Fitting a nanobody to aspartate 1-decarboxylase

The surface that this nanobody covers on aspartate 1-decarboxylase, from a PVC group bacterium, is mostly a loop near the end of the chain, bordered by a strand and part of a helix. It mixes hydrophobic side chains, charges and exposed backbone. All structures and binding effects here are computed by a prediction model, with none measured in a laboratory.

Target sequence: MLRIQLKSKIHRATVTDSNIHYEGSITIPEDLMEAADIWNGEKVLVTSVTSGNRLETYVIPAPRGSGQIIVNGAAAHLINQGQIVTIMAFGLSDQPITPKRLLMNERNEIVNTTVV

Starting nanobody: QVQLVESGGGSVQAGGSLRLSCAASGNASSLNLMGWFRQGPGKEREGVASIIIEYNIAYYTDSVKGRFTISQDNAKNTIYLQMNSLKPEDTAMYFCAGTSSHVFGPHDAETMDYWGRGTQVTVSS

Predicted starting complex, target first:
Amino acid sequence: MLRIQLKSKIHRATVTDSNIHYEGSITIPEDLMEAADIWNGEKVLVTSVTSGNRLETYVIPAPRGSGQIIVNGAAAHLINQGQIVTIMAFGLSDQPITPKRLLMNERNEIVNTTVV
Amino acid sequence: QVQLVESGGGSVQAGGSLRLSCAASGNASSLNLMGWFRQGPGKEREGVASIIIEYNIAYYTDSVKGRFTISQDNAKNTIYLQMNSLKPEDTAMYFCAGTSSHVFGPHDAETMDYWGRGTQVTVSS
């Protein structure tokens, strides 16, 4: 039986910009996507520690090393610039997944790479 | 135990370049982050650049961004700091540092487990 399981978690990222006029998405730097094992176009759940709002969207890349986390489209009404978010991706597997978990600082730099 | 040995320091005129190397030995494969710190005359030690070994992700302090590049050669357990467009303000003792912890501050000296002895960089005007 396949189970939906946490595969990726970017914890306490800071939203650096938001734009209601762009197509719905969340923009994440390519280097962070690779460390968290998230593909371009992958579905994610975004939850705001700041507001308590939550949304589902897909990921598009920002330049490597940019530190940009951008909430685009209608989602920007719920989660916008300055908010602290958790970004999660889920996988389907009949085996337990060991998720990639990253903790961020306020500059969107990785400060904890614990996989458990 | 991990030992860190820096090399490549020296004197150069403003606008010049230098390349620092830091070779890790002992249990070097345990390192999760390595980086460079510097201490100038009358100043506290400050972070310069760091690299997360597994992901090859580099972080830079603002004063060196665009001029310095950190890189790694995993086969040699070595990191490098390419320093371009050097300024007199870059004059400092440069230290290699690293940690085997999964919890670190990329620019935070207190989170580093291992330190080299340092190599002097002097930039004359």

Residues are numbered sequentially along each chain, without an antibody scheme. Every mutation is in the nanobody, and each mutant is made from and compared with the best design so far.

In the starting design, Tyr55 in CDR2 rests against the target's Ala35 and Thr113, and Val103 in CDR3 against its Asn112. What follows from Tyr55 to Phe with Val103 to Arg?

Result. Predicted binding is improved, and both mutations are kept. Phe55 lies against the target's Ala35 and Leu102, while Arg103 only brushes its Val111 and Asn112. A ring without a hydroxyl may suit the hydrophobic patch, though either mutation could be responsible.

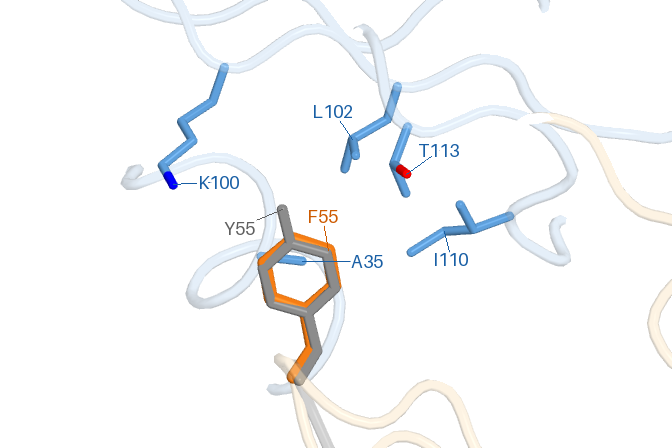
Tyr55 to Phe, with the old side chain gray, the new one orange, and target residues including Ala35, Leu102 and Thr113 blue. Each close-up shows one of several predicted models, with close polar atoms joined by dashes; the text goes by what most predictions agree on, which may be fewer bonds.

With Phe55 on that patch and Arg103 in light contact, how do Phe55 to Ile and Arg103 to Tyr fare?

Result. Computed binding goes down sharply. Ile55 hardly reaches the target. Tyr103 meets the target's Val111 and nanobody Tyr59 gains contact with its Ile110, but nanobody His102 loses its hydrogen bonds to target Thr113. The shorter, branched isoleucine may fill the ring's space poorly.

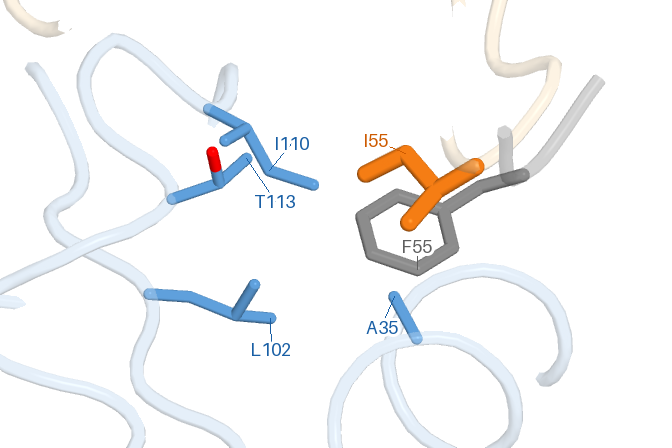
Phe55 to Ile, beside the target's Ala35, Leu102, Ile110 and Thr113.

Pro106 in CDR3 grazes the target's Glu109, Ile110 and Val111, as Arg103 does its Val111 and Asn112. What do Arg103 to Asn and Pro106 to Ala do?

Result. Predicted affinity is much lower. Asn103 keeps the same faint contacts, and Ala106 brushes only target Glu109. Such small changes do not explain the drop, though proline may help hold CDR3 in shape.

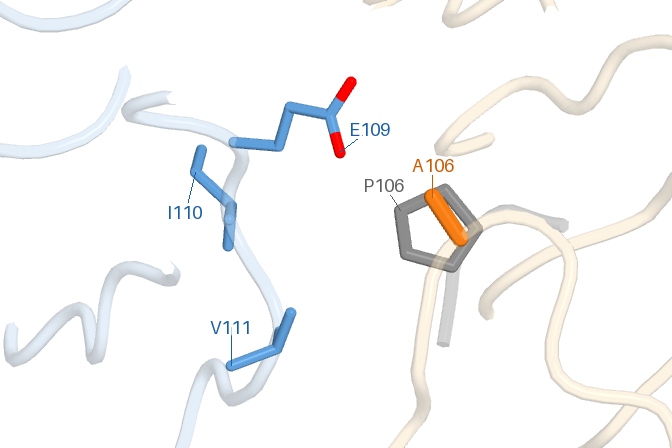
Pro106 to Ala, near the target's Glu109, Ile110 and Val111.

Ile57 in CDR2 leans on Asp31 of the target's helix, while Arg103 skims the loop. What is the effect of Ile57 to Asn with Arg103 to Leu?

Result. This mutant is far less likely to bind, by the model. It cannot be placed reliably on the target, so its contacts are unknown. Polar asparagine may be a poor substitute for isoleucine's packing surface, but the mutations cannot be separated.

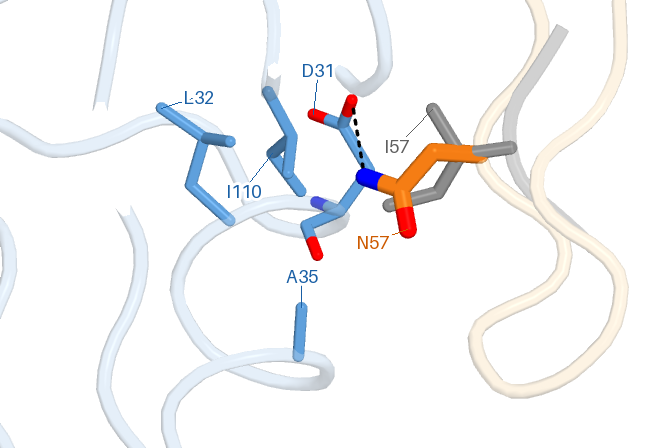
Ile57 to Asn, with the target's Asp31, Leu32, Ala35 and Ile110.

Arg103 still touches the target's Val111 and Asn112 only lightly. What about Arg103 to Phe alone?

Result. Predicted binding is weaker. Yet Phe103 settles against target Asn112, and the nanobody's Lys65 is no longer close to the like charge of target Arg107. Arginine is preferred over phenylalanine for reasons the contacts do not show, perhaps because a flexible, charged side chain suits a partly exposed position.

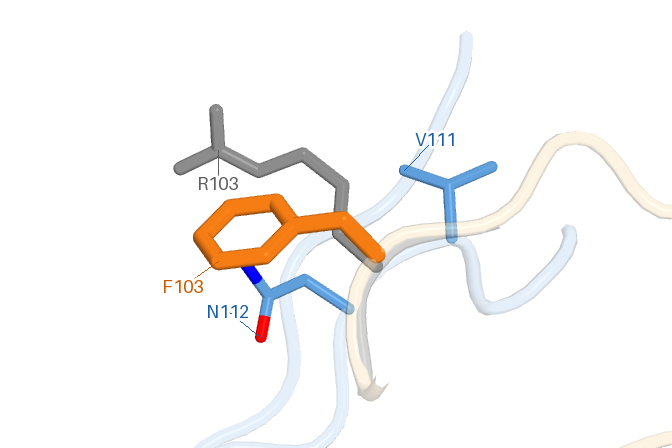
Arg103 to Phe, next to the target's Val111 and Asn112.

His102 in CDR3 pairs backbone to backbone with the target's Thr113 and makes a further hydrogen bond to it, while Phe55 covers target Ala35 and Leu102. What comes of Phe55 to Met with His102 to Met?

Result. Predicted binding is greatly reduced. Met55 contacts the target's Ala35 and Thr113 but leaves Leu102, and Met102 rests on target Thr114 without the hydrogen bonds. Either loss could contribute.

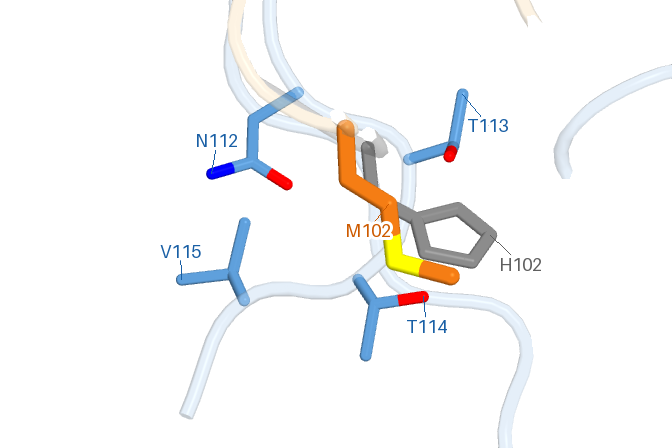
His102 to Met, alongside the target's Asn112, Thr113 and Thr114.

Phe104 in CDR3 lies on the target's Val111 and Thr113 and shares a backbone hydrogen bond with that valine. How does Phe104 to Trp compare?

Result. Predicted affinity is higher, and Trp104 is carried forward. It retains those contacts and adds a hydrogen bond to the backbone of target Ile110. Tryptophan's ring NH, a donor that phenylalanine lacks, probably explains the gain. Nanobody Lys65 also moves out of range of target Arg107.

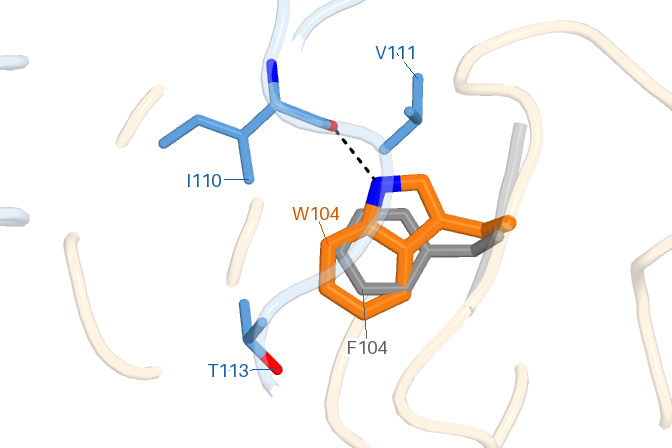
Phe104 to Trp, with the target's Ile110, Val111 and Thr113.

In the best design so far, neither Asn32 in CDR1 nor His107 in CDR3 holds a lasting contact with the target. What happens with Asn32 to Lys and His107 to Arg?

Result. Computed binding goes up, and both mutations stay. The nanobody's new Arg107 forms a salt bridge with target Glu109, despite lying near the target's own Arg107. Lys32 finds no consistent partner, so the bridge is a plausible cause, although no mutant isolates it.

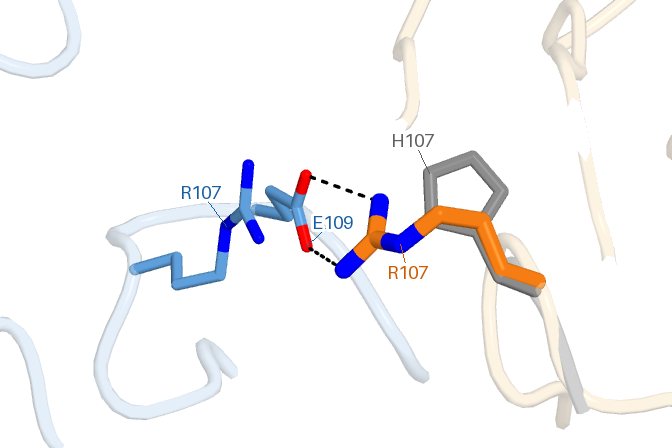
Nanobody His107 to Arg, near the target's Arg107 and Glu109.

Tyr59 in CDR2 presses against the target's Glu109 and hydrogen bonds to the backbone of its Ile110. What does Tyr59 to His do?

Result. Predicted binding is much weaker. His59 still meets target Glu109, but the hydrogen bond disappears, and nanobody Phe55 parts from target Leu102. Histidine is probably too short to put a donor where the tyrosine hydroxyl sits.

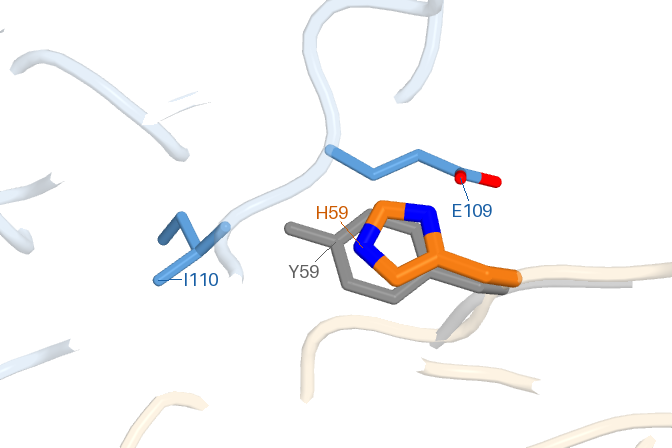
Tyr59 to His, beside the target's Glu109 and Ile110.

With Ile57 on the target's Asp31 and Tyr59 engaging its Glu109 and Ile110, how do Ile57 to Leu and Tyr59 to Phe fare?

Result. The model rates this mutant far less likely to bind and finds no dependable placement for it. Phenylalanine lacks the hydrogen-bonding hydroxyl, which fits the histidine result, though leucine's different branching may also matter.

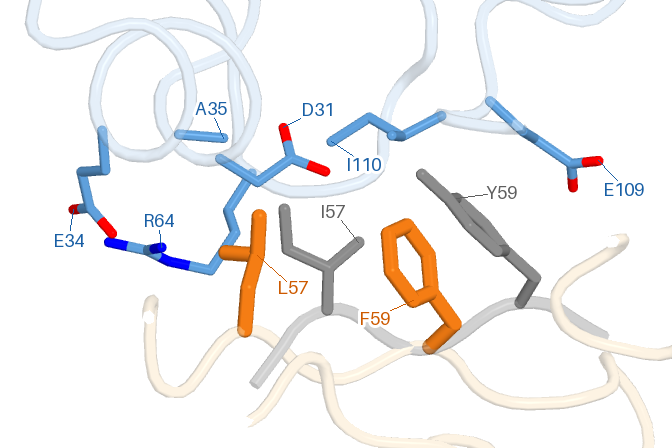
Ile57 to Leu and Tyr59 to Phe, with target residues including Asp31, Glu109 and Ile110.

Phe55 sits on the target's Ala35 and Leu102. Trp104 spans its Ile110, Val111 and Thr113, hydrogen bonding to the loop's backbone. What follows from Phe55 to Asn with Trp104 to Leu?

Result. Computed binding goes down steeply, and the nanobody shifts position. Asn55 merely grazes the target, and Leu104 keeps only the packing and backbone bond with target Val111. Nanobody Asp62 loses its salt bridge to target Arg107, and nanobody Pro106 loses its packing. Removing both rings probably leaves too little hydrophobic surface to seat the binder.

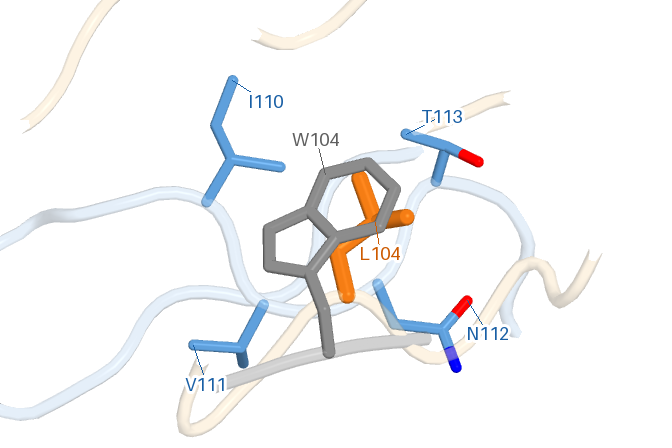
Trp104 to Leu, along the target's Ile110, Val111, Asn112 and Thr113.

Arg103 now rests against target Asn112, and the nanobody's Arg107 pairs with target Glu109. What is the effect of Arg103 to Glu with Arg107 to His?

Result. Predicted affinity is lower. Glu103 keeps the contact with target Asn112, but His107 has no stable partner. This agrees with a useful salt bridge, although reversing the charge at position 103 may carry its own cost.

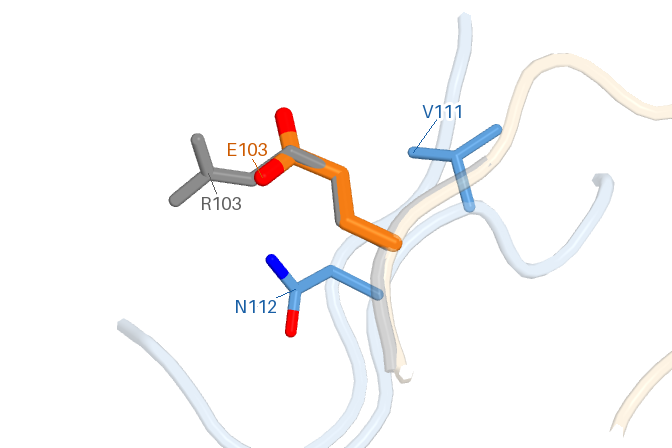
Arg103 to Glu, by the target's Val111 and Asn112.

Glu54 in CDR2 forms a salt bridge with the target's Lys100, and Tyr59 holds its Glu109 and Ile110. What do Glu54 to Asn and Tyr59 to Asn bring?

Result. Predicted binding is sharply reduced. Asn54 makes no lasting contact, and Asn59 only skims target Glu109. Nanobody Phe55 trades target Leu102 for Thr113, and nanobody Trp104 stops packing against target Ile110. Short, neutral asparagine seems to supply neither the charge nor the reach of the residues it replaces.

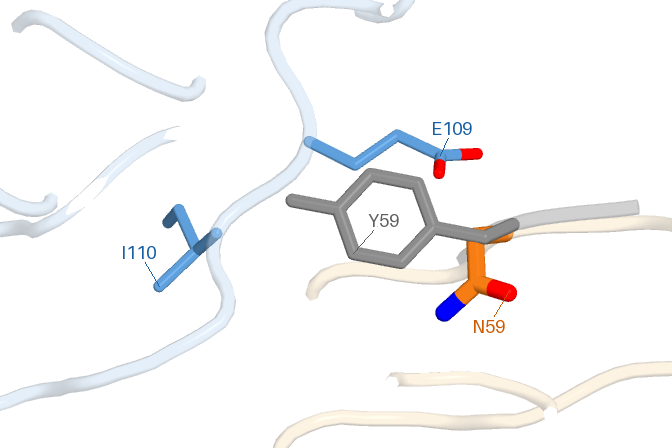
Tyr59 to Asn, near the target's Glu109 and Ile110.

Phe55 occupies the target's Ala35 and Leu102 patch, and Tyr59 bonds to its Ile110 backbone. How does the pair Phe55 to Trp and Tyr59 to Trp compare?

Result. Predicted binding is far weaker, with no trustworthy arrangement of the complex. The larger rings may crowd these sites, and tryptophan at position 59 would put its donor in a different place from the hydroxyl.

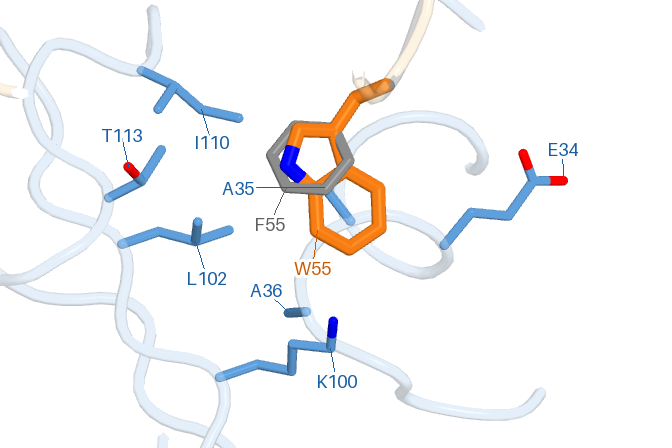
Phe55 to Trp, laid onto the earlier design's pose, with target residues including Ala35, Leu102 and Ile110.

His102 pairs with the backbone of target Thr113 and touches Thr114, while Trp104 bonds to the target's Ile110 and Val111. What happens with His102 to Pro and Trp104 to Tyr?

Result. Predicted affinity is much lower. Both new residues make only glancing contact. Nanobody Phe55 gains target Thr113, but the nanobody's Asp62 loses its salt bridge and its Pro106 leaves target Val111. Proline has no backbone NH and restricts the chain, so it may disrupt the pairing, while tyrosine may fail to replace tryptophan's donor.

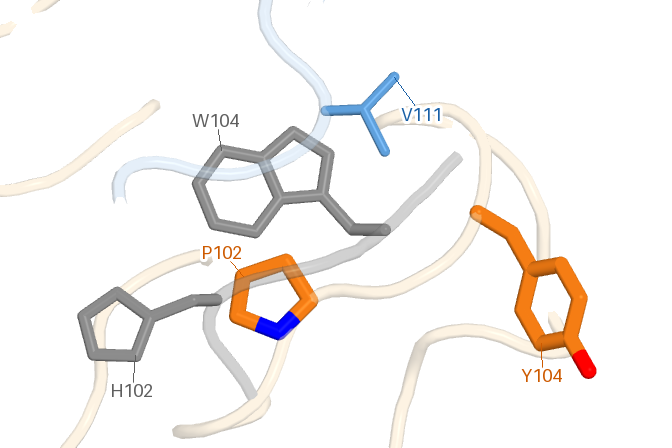
Trp104 to Tyr and His102 to Pro near the target's Val111, with the old binder laid onto the new pose.

The best design overall carries Asn32 to Lys, Tyr55 to Phe, Val103 to Arg, Phe104 to Trp and His107 to Arg. Its predicted binding is much stronger than the starting design's, and its interface is modelled with confidence.

Final nanobody: QVQLVESGGGSVQAGGSLRLSCAASGNASSLKLMGWFRQGPGKEREGVASIIIEFNIAYYTDSVKGRFTISQDNAKNTIYLQMNSLKPEDTAMYFCAGTSSHRWGPRDAETMDYWGRGTQVTVSS

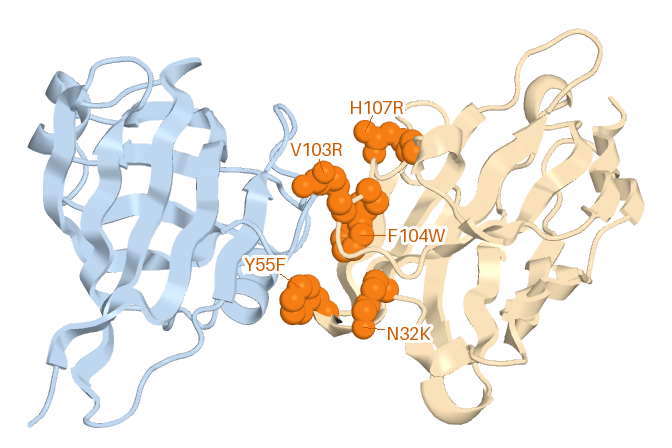
The whole final complex, with the target pale blue, the nanobody pale orange and the mutated side chains as orange spheres.

The predictions favor a binder that hydrogen bonds to the backbone of the target's loop while covering its hydrophobic side chains. The clearest cases, each supported by a single mutation, are the nanobody's Tyr59 and Trp104, aromatic donors that reach the backbone of target Ile110. Nanobody His102 and Trp104 add backbone pairing with the target's Thr113 and Val111.

Around this core, on less direct evidence, the favored nanobody has Phe55 on the target's Ala35 and Leu102, Ile52 on its Ile110, Ile57 against its helix and Pro106 against its loop. The nanobody's Glu54, Asp62 and Arg107 complement the charges of target Lys100, Arg107 and Glu109, respectively, and arginine is preferred to phenylalanine at nanobody position 103. The predictions argue against shortening Tyr59 or removing its hydroxyl, and against combinations that shrink the aromatic residues at 55 and 104, enlarge both 55 and 59, or disturb the backbone pairing at 102.